# A helical minibinder against a DUF7768 protein

Let's begin with a phenylalanine, a large aromatic side chain on a helix of our target, a DUF7768 domain-containing protein. Beside it runs a strip of small and nonpolar residues with charged edges. Every structure and outcome here comes from computation, and none from measurement.

Here is the target: MAEILTCQTLTPRQMRRVILESPYAGDIVRNVAYARACVKDALLRGEAPLVSHLLYTQPGILDDNVQRERAHGINAGHAWMHLADAVVVYTDRGISAGMEAGISMARFNGVPVEYRSGITYQVGGADYLAGYRR

And here is our 78-residue starting binder: MSRSDAREERRRQRKRDIRKNPEPWLGDARKHKRAIKTSGDDEVVDIAQYLYRYFRGALAEVVEDGDAPPEVVAFVRQ

In silico complex, binder last:
Amino acid sequence: MAEILTCQTLTPRQMRRVILESPYAGDIVRNVAYARACVKDALLRGEAPLVSHLLYTQPGILDDNVQRERAHGINAGHAWMHLADAVVVYTDRGISAGMEAGISMARFNGVPVEYRSGITYQVGGADYLAGYRR
Amino acid sequence: MSRSDAREERRRQRKRDIRKNPEPWLGDARKHKRAIKTSGDDEVVDIAQYLYRYFRGALAEVVEDGDAPPEVVAFVRQ
Repeated sequence: MAEILTCQTLTPRQMRRVILESPYAGDIVRNVAYARACVKDALLRGEAPLVSHLLYTQPGILDDNVQRERAHGINAGHAWMHLADAVVVYTDRGISAGMEAGISMARFNGVPVEYRSGITYQVGGADYLAGYRR
Repeated sequence: MSRSDAREERRRQRKRDIRKNPEPWLGDARKHKRAIKTSGDDEVVDIAQYLYRYFRGALAEVVEDGDAPPEVVAFVRQ
């Protein structure tokens, strides 16, 4: 892992810019853990992922449980889509309505969609004994 | 090229794409319109309304500019 980062010769202009789609709403704890693993996967591919559902949902920004604020964050994330080289969709936890919106807006903006799976992830270290984690 | 020039060029390219082959655009617009009318899930309806605004809006712009494909005119005027 560290060798990949230290051996990388990509300049910022050479990195593919990608909009990363993964679930957020619902089981937020597991969805965030999965999303972080997907972000790492994209970074290890030499890509620059934009992950609005991990950014705009931070405390003090937009509340994803308030319908208008969720819609605002989705729209703000999609505003970046014309600069992206691709939308990358991580499917291991299904495709949510928010992710379907991203796929549809990729079509609207003429941005290719790529599907990825097989990402393993860890739920944050608070309770490894609740449910199956080991 | 400035951001406004790039945005306007993408808008013009989208209109050209609709004129050359409107069916994918009509397909998406119809899908979202149907979801608005038929879903009982508020989140699905909100997302469909958001998407419909973009797809119908682009089709409507082509009609407004004149000489739109007949199937686009028919859809927009429903």

That phenylalanine is target Phe108, and binder Arg14, Trp25, Tyr54, Phe55 and Ala58 gather around it. The binder's second helix meets target Ser104 and Arg107, while its third lies across Ala97, Ala101 and Met105 and reaches Arg70. All edits are to the binder, and we compare each variant with the parent, the best design so far.

## The charged edges

As long as p.Lys37Glu/p.Glu43Arg/p.Tyr54Lys is included, the binder is predicted to outbind the parent, so we keep all three edits. Early in the third helix, Arg43 gives up glutamate's salt bridge to target Arg70 and rests against it despite their like charges. Lys54 keeps target Phe108 but loses Met105, and Glu37 has no lasting contact. Elsewhere, binder Lys31 gains a salt bridge to target Glu100. We cannot credit any single edit.

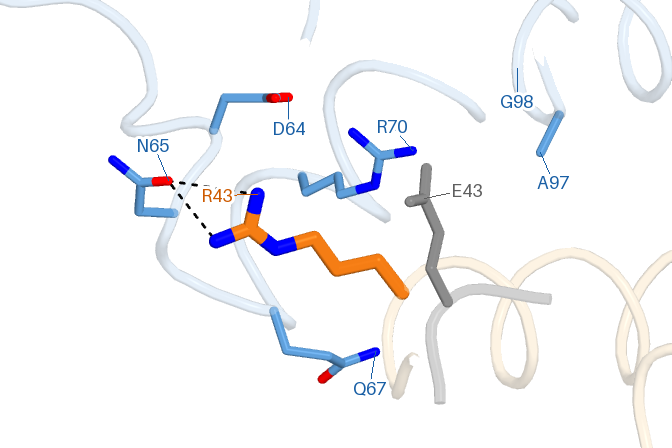
Here is p.Glu43Arg, with the old side chain gray, the new one orange, and target residues including Asp64, Asn65 and Arg70 blue. Each close-up shows one of several predicted models, with close polar atoms joined by dashes; a bond that most other predictions lack is treated as absent in the text.

The predicted verdict on p.Asp28Lys/p.Arg43Glu/p.Phe55Met is greatly reduced binding, and the parent stays. No reliable arrangement of the complex emerges, so we reason from the old contacts. Binder Asp28 bonds to target Ser104 and Arg107, where lysine could be repelled. Binder Phe55 lies against target Ser104 and Phe108, and methionine lacks its flat ring.

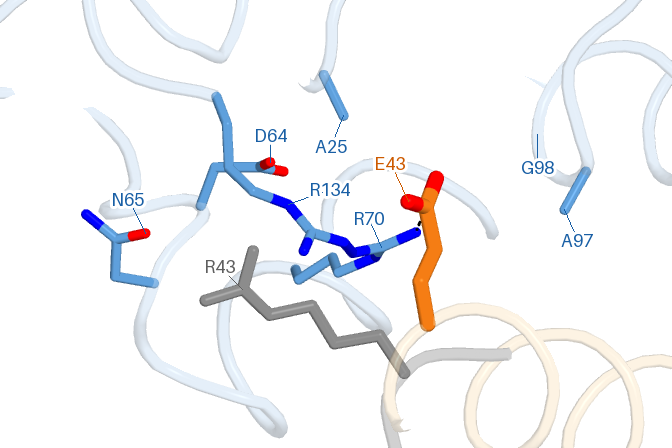
This is p.Arg43Glu with target Asp64, Asn65 and Arg70.

The complex with the p.Arg14Lys/p.Arg43Val/p.Ala58Val variant is modelled as tighter than the parent's, and these edits carry forward. Val43 nestles against target Gln67, Arg70 and Ala71, removing the like-charge pairing. Lys14, in the first helix, still meets target Phe108, which Val58 only grazes, as alanine does. Relief of repulsion may help, but it is not tested alone.

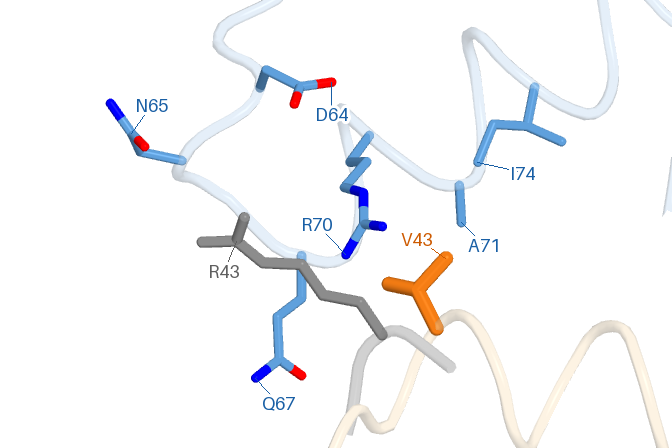
We see p.Arg43Val beside target Gln67, Arg70 and Ala71.

## The central strip around target Ala101 and Ser104

With p.Lys14Thr/p.Asp42Ala/p.Leu51Phe included, the binder is expected to fall far short of the parent. In the middle of the third helix, Phe51 keeps leucine's contacts with target Ala101, Ser104 and Met105 and adds His78. However, binder Asp28 and His32 no longer sit snugly against target Ser104, suggesting that the ring crowds the interface. Thr14 hardly reaches target Phe108, and position 42 remains marginal.

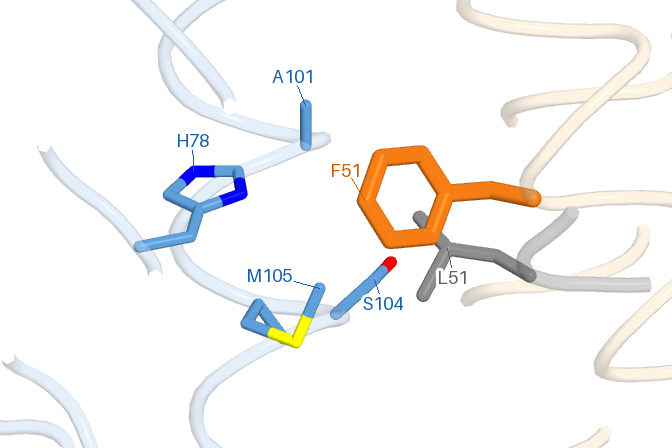
Target His78, Ala101, Ser104 and Met105 surround p.Leu51Phe.

For p.His32Leu/p.Phe55Val, the computed verdict is much weaker binding. Leu32 still touches target Ser104 but cannot make histidine's hydrogen bond. The short Val55 retains target Phe108 while losing Ser104 and Arg107. Both edits take something away from the same serine, and either could explain the drop.

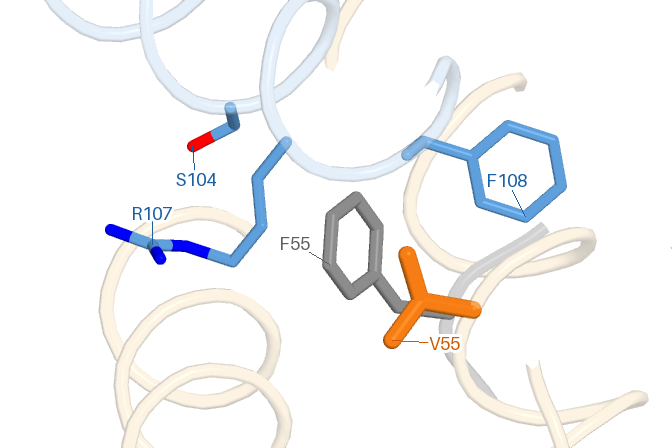
This view shows p.Phe55Val with target Ser104, Arg107 and Phe108.

The target is predicted to bind the p.Leu51Val variant more tightly than the parent, and we adopt the edit. Val51 keeps target Ala101 and Met105 and lets go of Ser104, while binder Tyr50 and Lys54 gain contact with that methionine. This time the edit stands alone. A smaller side chain plausibly lets its neighbours settle closer, which also fits the phenylalanine variant.

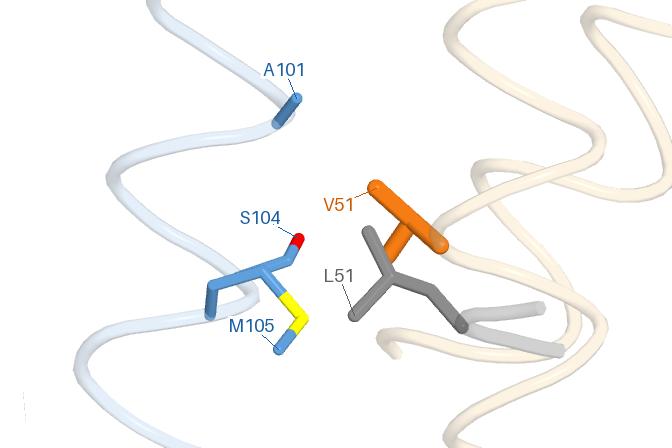
Here p.Leu51Val faces target Ala101, Ser104 and Met105.

As long as it carries p.Val44Trp/p.Ile47Lys, the binder is predicted to underperform the parent. Trp44 spreads from target Ala97 onto Arg70, Ile74 and Gly98. Lys47 keeps target Ile74, trades Ala97 and Gly98 for Ala101, and hydrogen-bonds to Asn75 and His78. Notice that added contacts need not help: burying a charge or fitting a bulky ring may cost more than they return.

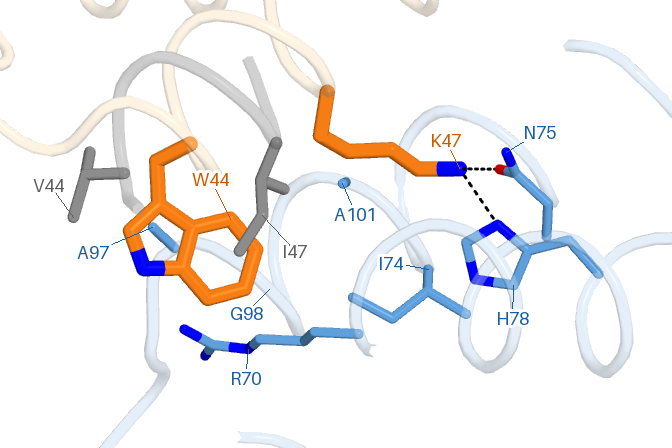
We see p.Val44Trp/p.Ile47Lys among target Ile74, Asn75, His78 and Ala97.

The verdict on p.His32Ser is reduced binding in the prediction. From the second helix, His32 leans on target Glu100 and Ser104 and hydrogen-bonds to the latter. Ser32 holds no consistent contact. Serine can form hydrogen bonds too, but it is probably too short to span this gap.

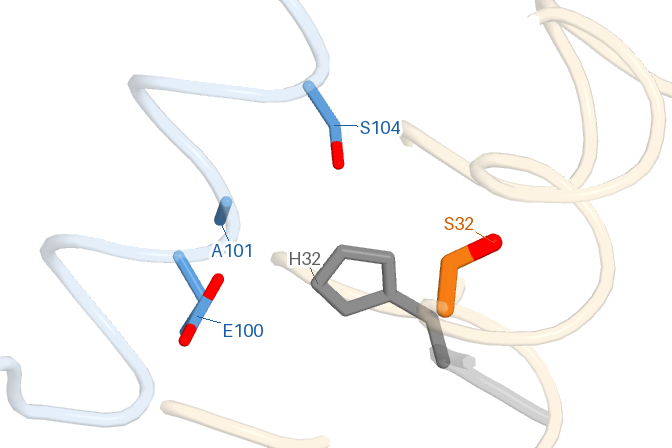
This is p.His32Ser opposite target Glu100, Ala101 and Ser104.

## Along the binder's third helix

The p.Val43Arg/p.Lys54Arg variant forms a tighter computed complex than the parent and takes its place. Arg43 returns beside target Arg70, now with a hydrogen bond to Asn65 in a target loop. Arg54 keeps lysine's contacts with target Met105 and Phe108, and binder Ile47 gains target Ala101. The new bond may offset the repulsion, though either edit could be responsible.

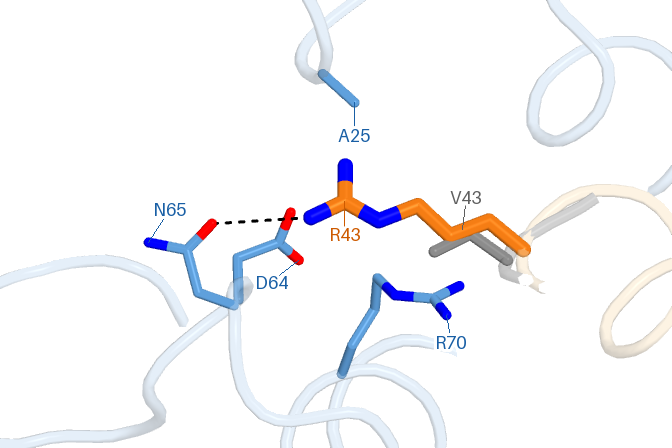
Target Asp64, Asn65 and Arg70 appear with p.Val43Arg.

With p.Trp25Leu/p.Ile47Trp in place, the binder is expected to trail the parent badly. Leu25 still meets target Phe108, with a smaller surface to offer. Trp47 keeps isoleucine's partners and adds target Gly98, but binder Tyr50 loses its hydrogen bond to target Asn75, and binder Pro24 and His32 lose contacts too. Perhaps the large ring lifts the second helix away.

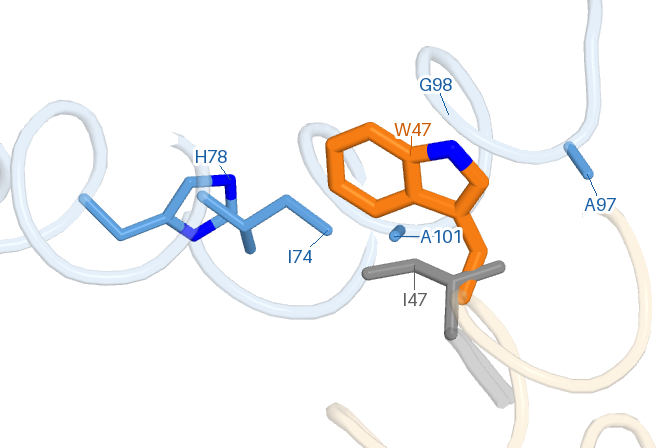
Here p.Ile47Trp sits by target Ile74, Ala97, Gly98 and Ala101.

The modelled verdict on p.His32Lys/p.Val44Met/p.Phe55Trp is a large loss of binding. The binder cannot be placed with confidence, so we have no new contacts to interpret. In the parent, His32 and Phe55 both meet target Ser104, and Val44 covers target Ala97. The larger or longer replacements may simply fit poorly.

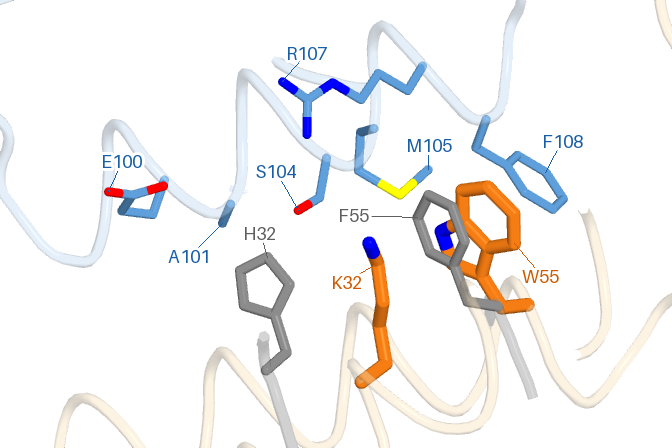
This view shows p.His32Lys/p.Phe55Trp with target Glu100, Ser104 and Phe108.

The complex with the p.Arg54Pro/p.Phe55Tyr variant is predicted to be less tight than the parent's. Pro54 still touches target Met105 and Phe108, and Tyr55 even adds hydrogen bonds to the target backbone at Ser104 and Phe108. Those contacts don't explain the loss. Proline is a suspect because it lacks the backbone hydrogen that a helix needs.

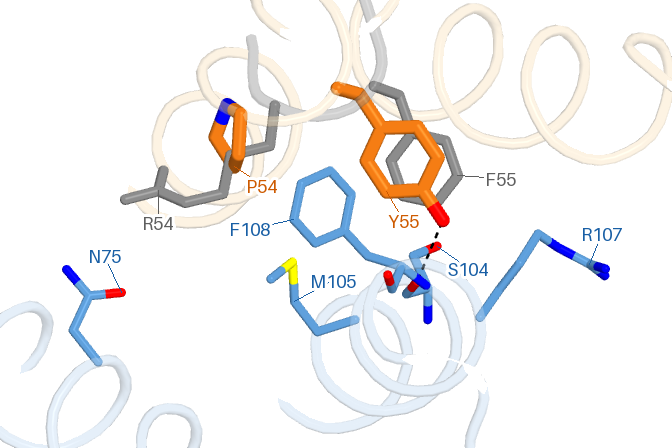
We see p.Arg54Pro/p.Phe55Tyr against target Ser104, Met105 and Phe108.

## The flanks, from target Asp64 to Phe108

As long as p.Arg43Glu is present, the binder is computed to bind more weakly than the parent. Glu43 makes a salt bridge with target Arg70, but the hydrogen bond to target Asn65 disappears. Target Asp64 is also nearby, so we can infer that this loop disfavours an acid, despite the attractive partner next door.

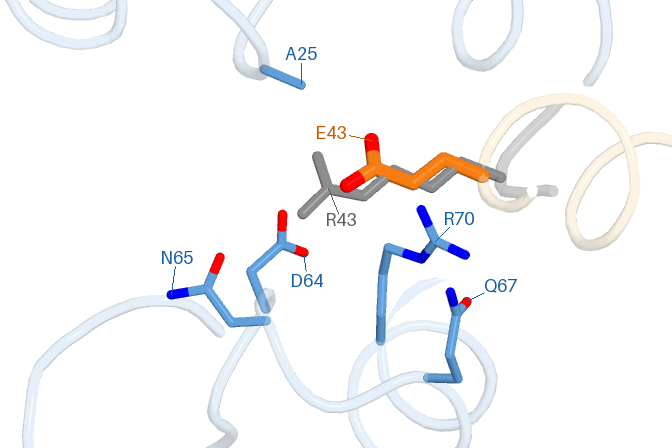
Here is p.Arg43Glu near target Asp64, Asn65, Gln67 and Arg70.

For p.Ser4Asp/p.Arg54Pro, the verdict is lower predicted affinity. Position 4, in the first helix, has no stable target contact before or after. Pro54 again preserves the contacts with target Met105 and Phe108. Two weaker variants now share this proline, which points toward a disturbed third helix, although neither isolates it.

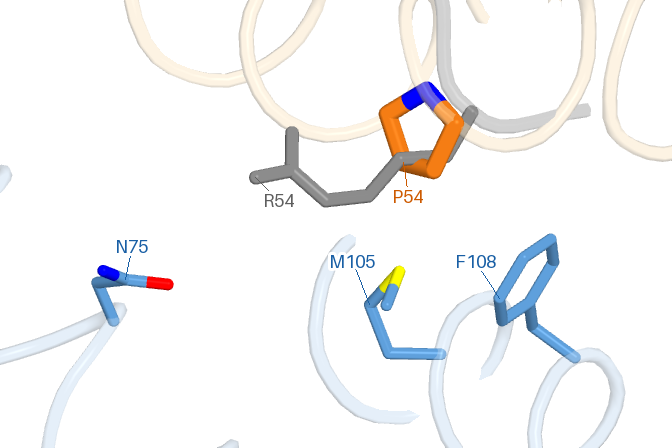
This is p.Arg54Pro with target Asn75, Met105 and Phe108.

The target is expected to hold the p.Arg10Glu/p.Asp28Ser/p.Arg43Glu variant far less tightly than the parent. Ser28 gives up aspartate's hydrogen bond to target Ser104 and its salt bridge to Arg107. Glu10 only brushes target His82, where arginine rests. Glu43 pairs with target Arg70, but loses Asn65 and approaches the like-charged Asp64. Since that edit alone costs less, the other two probably add to the damage.

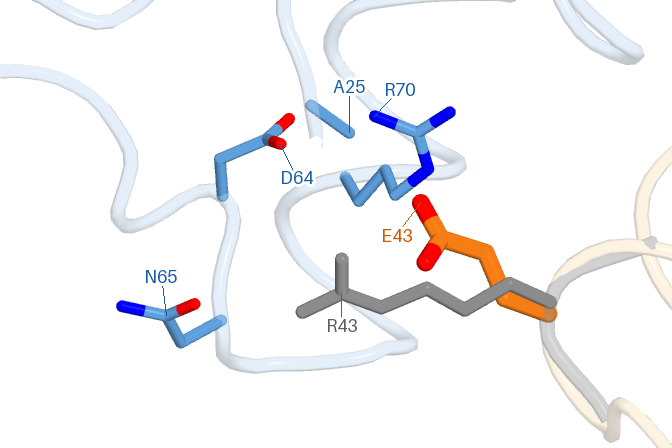
Target Ala25, Asp64, Asn65 and Arg70 frame p.Arg43Glu.

With p.Arg10Asn/p.Arg11Lys/p.Phe55Leu included, the binder is predicted to lag behind the parent. In the first helix, Asn10 loses target His82, and Lys11 loses a faint touch on target Phe108. Leu55 leaves target Ser104 and only skims Phe108, while binder Asp28 loses its hydrogen bond to that serine. The missing ring is a plausible cause, though the first-helix edits may contribute.

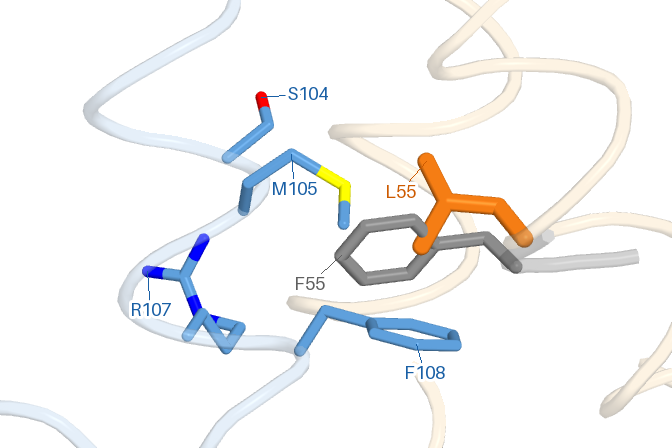
We see p.Phe55Leu beside target Ser104, Met105 and Phe108.

## The whole interface

The best design overall is the parent that emerges from p.Val43Arg/p.Lys54Arg. Relative to the start, it carries p.Arg14Lys/p.Lys37Glu/p.Glu43Arg/p.Leu51Val/p.Tyr54Arg/p.Ala58Val. It is predicted to bind far better than the start, with a confidently modelled interface.

Here is its sequence: MSRSDAREERRRQKKRDIRKNPEPWLGDARKHKRAIETSGDDRVVDIAQYVYRRFRGVLAEVVEDGDAPPEVVAFVRQ

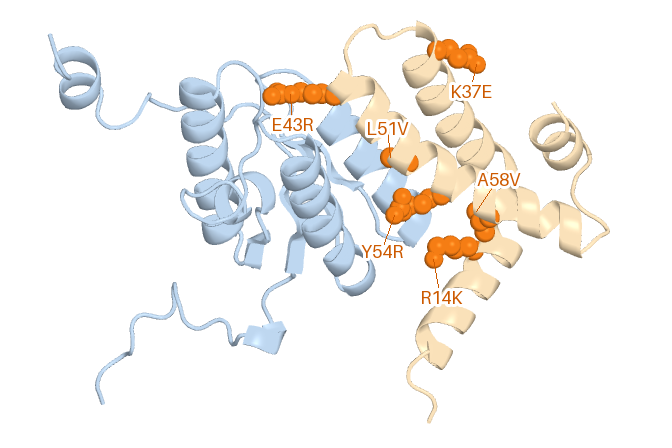
The whole complex shows the target in pale blue and the binder in pale orange, with side chains that differ from the start as orange spheres.

So what does this target want? Along its central strip, the predictions favor compact nonpolar side chains: binder Val44, Ile47 and Val51 over target Ala97, Ala101 and Met105. Around target Phe108, they favor keeping the binder's aromatic Trp25 and Phe55, with a long, helix-friendly residue such as Arg54 alongside.

Among polar contacts, they favor binder His32 and Asp28 bonding to target Ser104, with salt bridges from binder Asp28 to target Arg107 and from binder Lys31 to target Glu100. At binder position 43, they prefer an arginine that reaches target Asn65 over a glutamate.

The evidence is cleanest at binder positions 32, 43 and 51, where edits are tested singly. Taken together, the predictions favor avoiding bulky rings or buried charge on the central strip, proline at 54, an acid at 43, and side chains at 28, 32 or 55 that give up their hold on target Ser104.